User: The target is UPF0297 protein E7606_04065 from Eubacteriales: MFTPNGGKTQPFTIVKDKQVETKQILREVYIALSEKGYNPINQIVGYLLSEDPTYITNYKNARALVRHIDRDELLNELVKNYLGVK

The starting antibody Fv is: VH: EVQLVQSGAEVKKPGSSVKVSCKASGYTITKYGTHWVRQAPGQGLEWIGEIMALFNNEKYNQKFKDRATLTVDKSTSTAYMELSSLRSEDTAVYYCARDFDISGDYGFDVWGQGTLVTVSS VL: DIQMTQSPSSVSASVGDRVTITCKASQSIYDGLAWYQQKPGKSPKLLIYKTGNLASGVPSRFSDSGSGTDFTLTISSLQPEDFATYFCQQNYGAVNTFGGGTKVEIK

Folding the sequences together gives this model.
């Protein structure tokens, strides 16, 4: 079972490399927040606006997953997708 | 300094509603979830629900979902819990509390003093 | 809902005693457990959160252990101010639930 530096053992243990795309991480974070009973979009937006990772639950290790996201790159991608540009 | 101050005790008739207030001071109420917990006389603790005021995100114990309403007035930093269709088994001390983890994963580090609601005919 | 079974319901102990309280969850809650102390007429006070994390200002004689379904709170050397009722709480699931409580009484 693979464990990242300073982190807990991750439940999905994969993966011979860490090319988990930001979109895939956000899907898993969304599912964890939804299963914990929160509105996932509100919590993700709260995180993006504040940089406070406690907006993201520890349930299913989602808080650790979200730390692998480059927030600047995510915001860039969201703006590009919203505007329909590349 | 950080505190939650609740409204005073209430006596209610069966079938009526009660609205308990919980004023936060010393912190930004929209940064944390506000939880509501009750304790019947001589009994344990029962979680009613949570409200996260930034987006009015509400989460309820299913037992109370049809009768409880949680709200926050951001301008006064005051949370409210309204419980309708009261019955005698709703007699309890009602607490508001703050989880210091925004997503409710840690524990309730600040509690209000409690509000006794007595339901009797 | 995740049920929390707390035992014993009461314990009679003397100052200096080691006291152990247990909570069992009806399904795995991993480390999603908190412990509270409540004195008569007072609000609960957080002691330990996310299993193993002592809340600010809580004396080191309080500790807990466990993961999954079986958890314990230990008071290593009971002090006069520790006579109170103790509750566990799981916050892993969507609905928070509490144990039934353990009253620690002076012998």
């Amino acid at each position: 079972m693979f464990t990242p530096n300073g982190g807990k053992t991750q439940p999905f243990t994969i993966v011979k490399d860490k090319q988990v795309e930001t979109k895939q991480i956000l899907r898993e974070v969304y599912i964890a927040l939804s299963e914990k009973g929160y509105n996932p979009i509100n919590q993700i937006v709260g995180y993006l606006l504040s940089e406070d990772p406690t907006y993201i639950t520890n349930y299913k290790n989602a808080r650790a997953l979200v730390r692998h996201i480059d927030r600047d790159e995510l915001l860039n991608e969201l703006v590009k997708n919203y505007l329909g540009v590349k | 300094e950080v505190q939650l101050v609740q409204s005073g005790a209430e006596v209610k008739k069966p079938g009526s509603s009660v609205k308990v207030s919980c004023k936060a001071s010393g912190y930004t109420i929209t940064k944390y979830g506000t939880h509501w917990v009750r304790q019947a006389p001589g009994q344990g603790l029962e979680w009613i629900g949570e409200i996260m005021a930034l987006f009015n995100n509400e989460k309820y114990n299913q037992k109370f979902k049809d009768r409880a309403t949680l709200t926050v007035d951001k301008s006064t930093s005051t949370a409210y819990m309204e419980l309708s269709s009261l019955r005698s088994e709703d007699t309890a001390v009602y607490y508001c509390a703050r989880d210091f983890d925004i997503s409710g994963d840690y524990g309730f580090d600040v509690w209000g003093q409690g509000t006794l609601v007595t339901v009797s005919s | 809902d995740i049920q929390m079974t707390q035992s014993p319901s009461s314990v009679s102990a003397s100052v200096g005693d080691r006291v152990t309280i247990t909570c069992k969850a009806s399904q795995s809650i991993y480390d999603g457990l908190a412990w509270y102390q409540q004195k008569p007429g007072k609000s609960p006070k957080l002691l330990i959160y996310k299993t193993g994390n002592l809340a600010s200002g809580v004396p080191s004689r309080f500790s807990d252990s466990g993961s999954g379904t079986d958890f314990t709170l230990t008071i290593s050397s009971l002090q006069p101010e520790d006579f109170a009722t103790y509750f566990c709480q799981q916050n892993y699931g969507a609905v928070n639930t509490f144990g039934g409580g353990t009253k620690v009484e002076i012998k």

How does it sit on the target?

Advisor: Every structure and outcome here comes from computation rather than experiment. Numbering is sequential along each chain; binder residues carry VH or VL, and unprefixed residues are the target's.

CDR-H3 lies along T54, Y55 and T57, with salt bridges from VH D101 to R63 and from VH D105 to K36 and R63. CDR-H2 covers Y38 and its neighbours, while VL reaches K36, N58 and Y59. Each mutant is compared with the parent, the best design so far.

User: What about M to L at VH position 52?

Advisor: The methionine rests against Q43. The substitution is expected to help, so this mutant becomes the parent. Leucine meets Y38 instead, and its branched shape may suit that ring better.

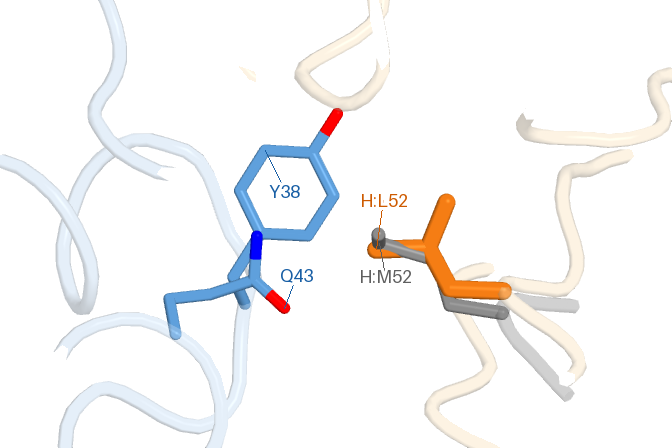
M to L at VH position 52 near Y38 and Q43, with the old side chain gray, the new one orange and target residues blue. These views use one predicted model apiece and draw its polar contacts as dashes; only those that persist from model to model count as bonds in the text.

User: And F to P at VH position 100, S to A at VH 103, G to A at VL 32 and N to Y at VL 96?

Advisor: Only the serine has steady contacts, hydrogen bonding with Y38, T54 and Y55 and touching T57. The calculation strongly favors this mutant, and all four substitutions carry forward. VL Y96 lies against K36 and hydrogen bonds to Y38. VH A103 keeps backbone bonds to Y38 and T54 and adds packing against Y38. VH P100 grazes T54, while VL A32 makes no lasting contact. Enclosing Y38 may explain the gain, though no substitution is isolated.

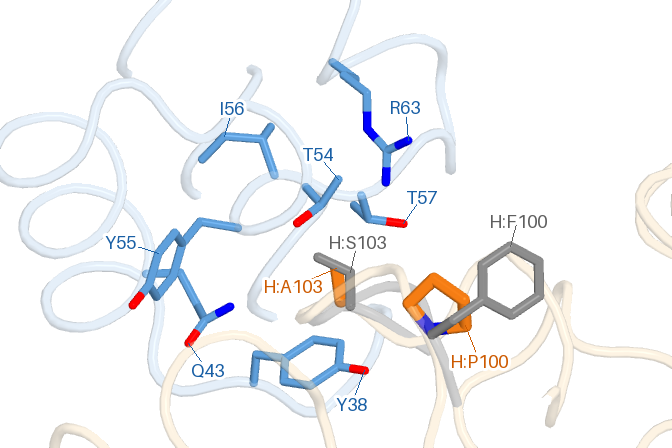
S to A at VH position 103 and F to P at VH 100, with Y38, T54 and T57.

User: What about L to M at VH position 52 with A to S at VH 103?

Advisor: Both parent residues touch Y38. Reverting them is expected to hurt. Methionine only brushes Q43, and serine bonds to R63, but neither packs against Y38, which probably explains the loss.

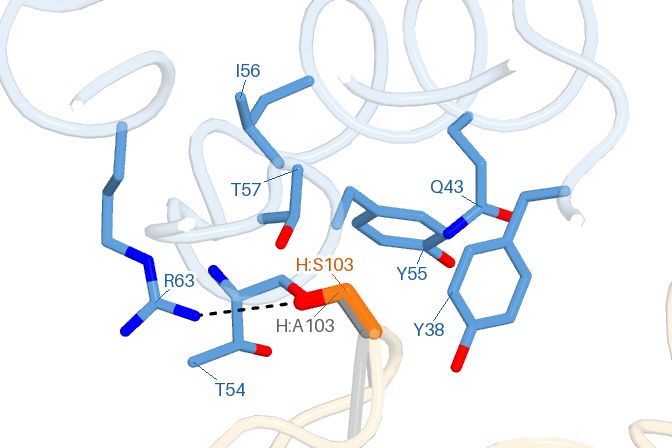
A to S at VH position 103, with Y38, T54 and R63.

User: A to P at VH position 53?

Advisor: The alanine has no steady target contact. Proline is disfavored by the calculation. It makes none either, so contacts do not explain the result.

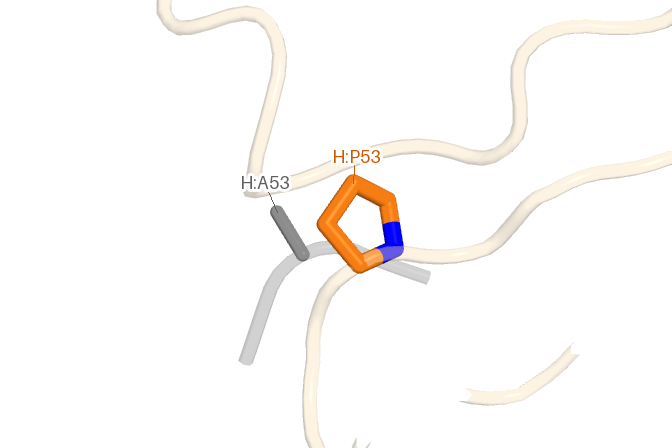
A to P at VH position 53, with no target residue close enough to draw.

User: How about E to F at VH position 50 with D to Q at VH 105?

Advisor: The glutamate hydrogen bonds to Y38, and the aspartate pairs with K36 and R63. This combination is expected to hurt. Phenylalanine touches Y38 without the bond; glutamine keeps bonds to T57 and N58 but forms no salt bridges. Either loss could be responsible.

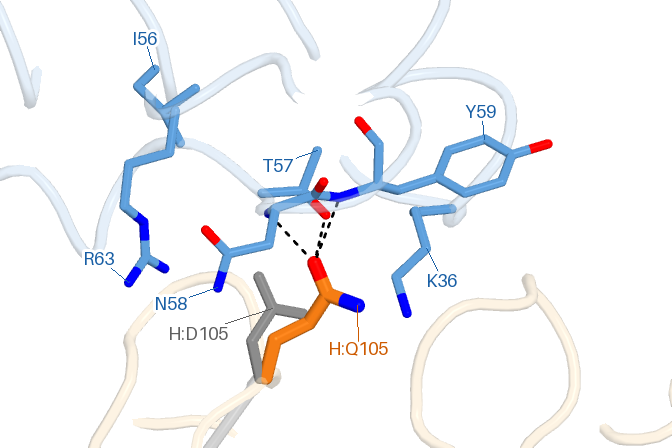
D to Q at VH position 105, with K36, T57, N58 and R63.

User: I to D at VH position 102?

Advisor: The isoleucine lies against Y55, its backbone bonded to T54. The calculation strongly disfavors this mutant. Aspartate still touches Y55 but sits near D52, so charge repulsion is a likely cause.

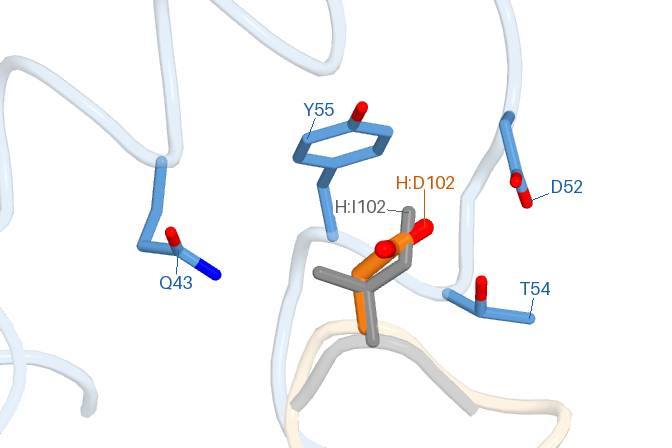
I to D at VH position 102, with D52, T54 and Y55.

User: What about L to M at VH position 52 with Y to N at VL 96?

Advisor: Both parent residues contact Y38, and the tyrosine also meets K36. The pair is expected to hurt badly. Methionine skims Q43 and asparagine holds no contact, apparently leaving Y38 less supported by both chains.

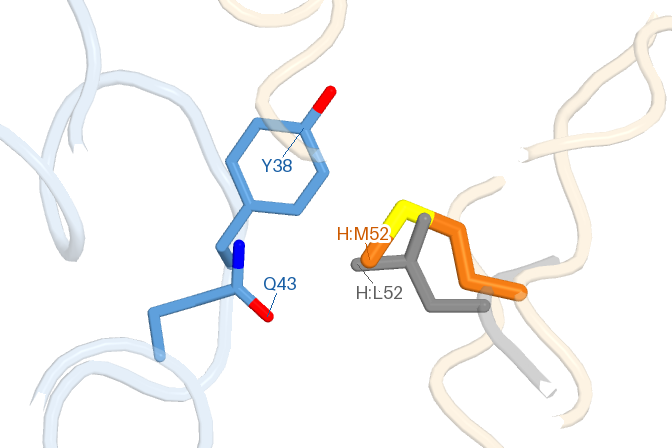
L to M at VH position 52, with Y38 and Q43.

User: And L to Y at VH position 52, N to S at VH 57, D to T at VH 101 and Y to H at VL 96?

Advisor: Between them, the old residues touch K36, Y38, N42, T54 and R63. This mutant is heavily disfavored by the calculation. No reliable binding arrangement emerges, so its contacts cannot be interpreted.

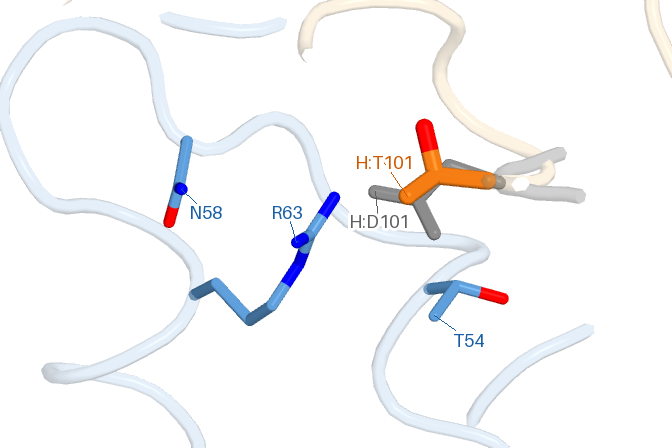
D to T at VH position 101, with T54, N58 and R63.

User: Within VH, F to M at position 55, D to L at 101, A to V at 103 and D to E at 105?

Advisor: The phenylalanine touches N42 and V45, the alanine meets Y38, T54 and T57, and both aspartates pair with R63. The set is expected to hurt. Methionine broadens its contacts and glutamate keeps both salt bridges, but leucine loses R63 and valine loses the backbone bond to Y38. Added bulk may shift CDR-H3.

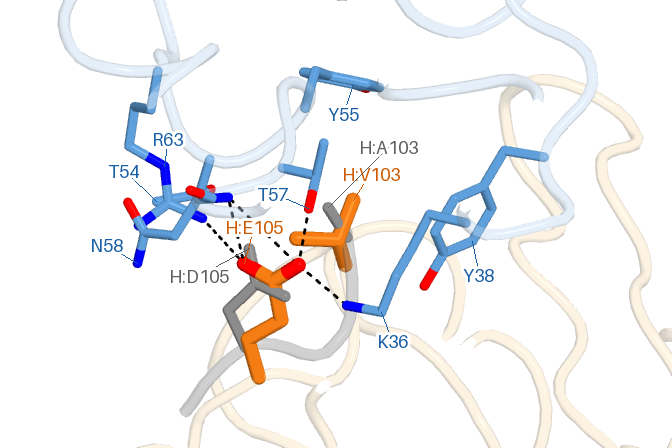
D to E at VH position 105 and A to V at VH 103, with K36, Y38 and R63.

User: K to H at VH position 31 with D to H at VH 101?

Advisor: The lysine grazes D52; the aspartate touches T54 and pairs with R63. The calculation finds little difference, so the parent stays. VH H31 has no steady contact and VH H101 keeps only T54, suggesting this salt bridge is dispensable.

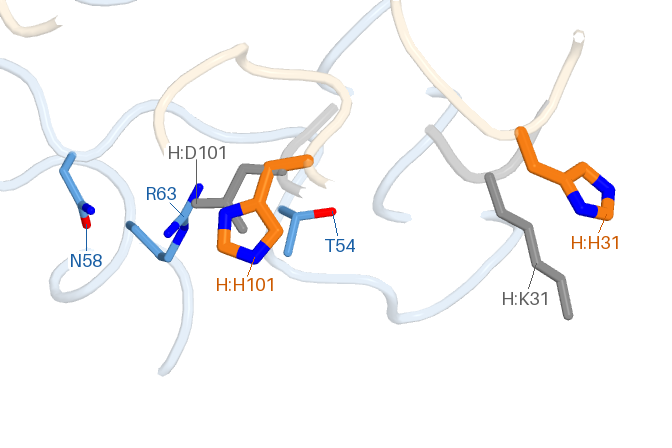
D to H at VH position 101 and K to H at VH 31, with T54, N58 and R63.

User: What about D to A at VH position 105?

Advisor: The aspartate bridges K36 and R63 and hydrogen bonds to T57 and the N58 backbone. Replacing it is expected to hurt. Alanine keeps none of these contacts, so this basic patch appears to prefer an acidic partner.

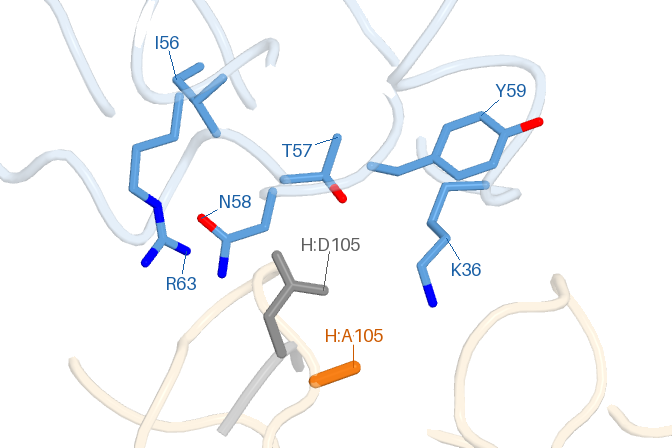
D to A at VH position 105, with K36, T57, N58 and R63.

User: F to T at VH position 55 with N to W at VL 91?

Advisor: The phenylalanine rests on N42 and V45, and the asparagine's backbone bonds to K36. The predicted effect is roughly neutral, and neither is kept. Threonine bonds to N42 and Q43, perhaps offsetting the missing ring. Tryptophan retains the K36 bond, which needs no particular side chain.

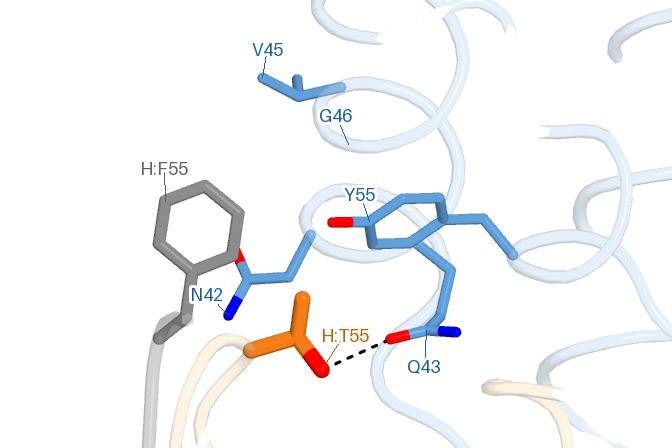
F to T at VH position 55, with N42, Q43, V45 and Y55.

User: And F to S at VH position 55 with D to H at VH 105?

Advisor: The ring meets N42 and V45, while the acid links K36 and R63. The calculation strongly disfavors this pair. Serine bonds much as threonine does, but histidine merely touches N58. The lost salt bridges probably contribute, though neither substitution is isolated.

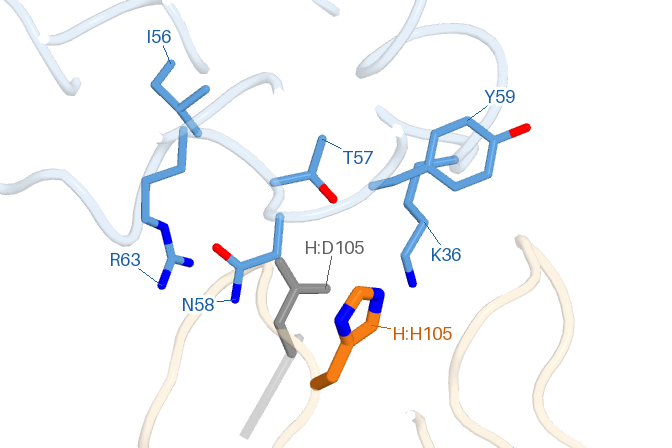
D to H at VH position 105, with K36, N58 and R63.

User: How about L to W at VH position 54, I to M at VH 102, G to M at VH 104 and A to Y at VL 94?

Advisor: The leucine and isoleucine touch Y55, the glycine skims K36 and Y38, and the alanine meets K36. Together the substitutions are expected to hurt greatly. Tryptophan loses Y55, VH M102 keeps it, and VL Y94 adds G37. VH M104 presses against Y38 as VH E50 and VH L52 lose their packing there, which suggests crowding.

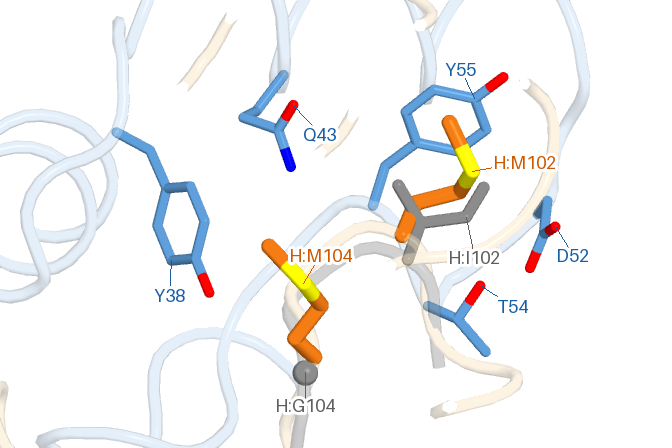
I to M at VH position 102 and G to M at VH 104, with Y38, Q43, T54 and Y55.

User: L to Y at VH position 54 with Y to L at VL 92?

Advisor: These residues lie against Y55 and Y59, respectively. The mutant comes out about level with the parent, which stays. VH Y54 brushes L49 and Y55, and VL L92 still reaches Y59, so that contact seems not to need a ring.

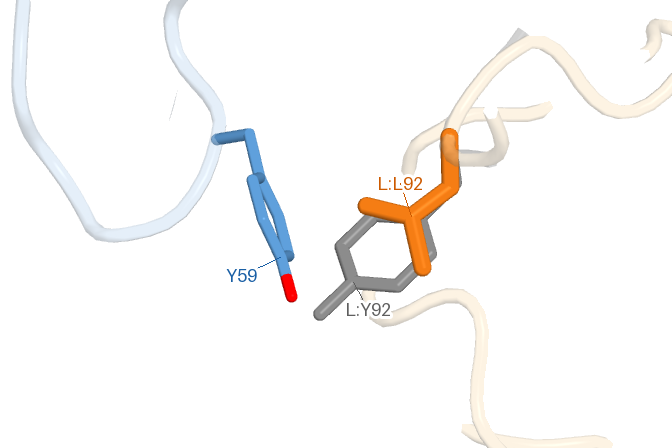
Y to L at VL position 92, with Y59.

User: Y to S at VL position 96?

Advisor: The tyrosine touches K36 and hydrogen bonds to Y38. Serine is strongly disfavored by the calculation. Both contacts vanish, as do the bond from VH A103 to Y38 and the salt bridge from VH D105 to K36. The ring may therefore also help position CDR-H3.

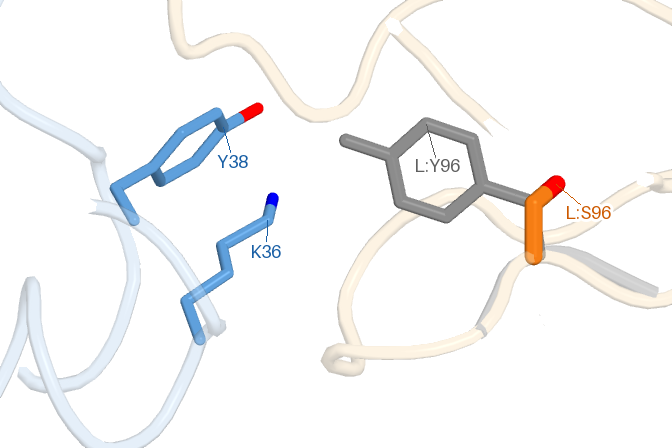
Y to S at VL position 96, with K36 and Y38.

User: What about T to F at VH position 30, F to Q at VH 55, K to Q at VH 59 and Y to E at VL 92?

Advisor: The threonine grazes Y55, the phenylalanine meets N42 and V45, the lysine spans K36 to Y38, and the tyrosine touches Y59. This mutant is expected to hurt. VH F30 makes no steady contact, VH Q55 meets N42 and Y55, and VL E92 retains Y59. VH Q59 keeps only G37, so losing Y38 and the bond to the K36 backbone may contribute.

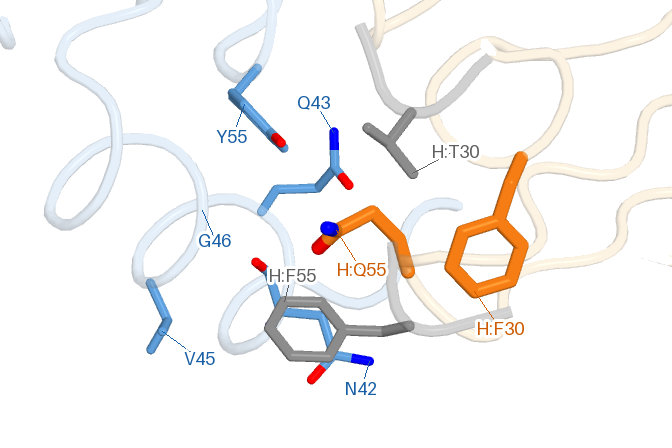
F to Q at VH position 55 and T to F at VH 30, with N42, V45 and Y55.

User: N to D at VH position 56 with G to A at VH 104?

Advisor: The asparagine has no steady contact, and the glycine skims K36 and Y38. The calculation favors this mutant, making it the parent. Neither position gains contacts, but VH F55 trades V45 for Q43 and Y55, and VH N57 bonds to the G37 backbone instead of N42. The benefit may be indirect and cannot be assigned to either substitution.

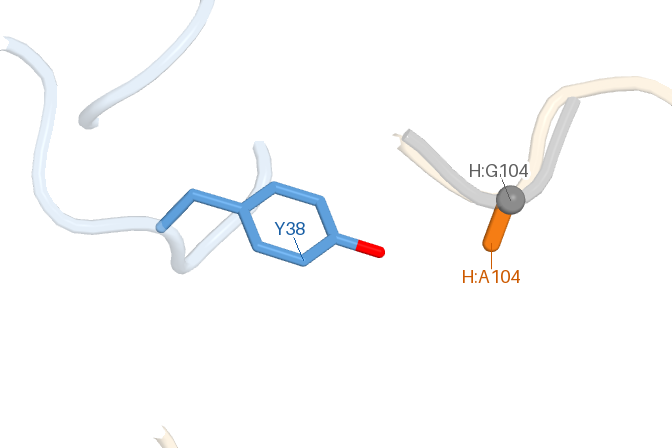
G to A at VH position 104, with Y38.

User: Which design is best overall, and what does this target want?

Advisor: The best is that latest parent: VH: EVQLVQSGAEVKKPGSSVKVSCKASGYTITKYGTHWVRQAPGQGLEWIGEILALFDNEKYNQKFKDRATLTVDKSTSTAYMELSSLRSEDTAVYYCARDPDIAADYGFDVWGQGTLVTVSS VL: DIQMTQSPSSVSASVGDRVTITCKASQSIYDALAWYQQKPGKSPKLLIYKTGNLASGVPSRFSDSGSGTDFTLTISSLQPEDFATYFCQQNYGAVYTFGGGTKVEIK

It carries VH L52, VH D56, VH P100, VH A103, VH A104, VL A32 and VL Y96. The calculation strongly favors it over the start, with moderate confidence in the predicted interface.

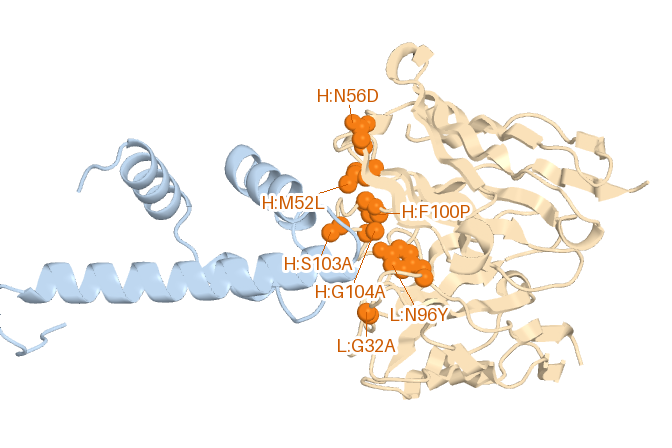
The final complex, with the target pale blue, the binder pale orange and side chains that differ from the start as orange spheres.

The predictions favor surrounding K36 and Y38, with leucine at VH 52, tyrosine at VL 96 and an acid at VH 105 that also reaches R63. VH E50, VH K59 and small residues at VH 103 and 104 complete that site, though their evidence comes from combined substitutions. Beside Y55, the predictions prefer hydrophobic VH I102, whose backbone bonds to T54.

VH 55, VH 101, VL 91 and VL 92 appear more tolerant. The calculations argue against an acid at VH 102 near D52, proline at VH 53, a small residue at VL 96, removing the charge at VH 105 and, less certainly, bulk at VH 103 or 104.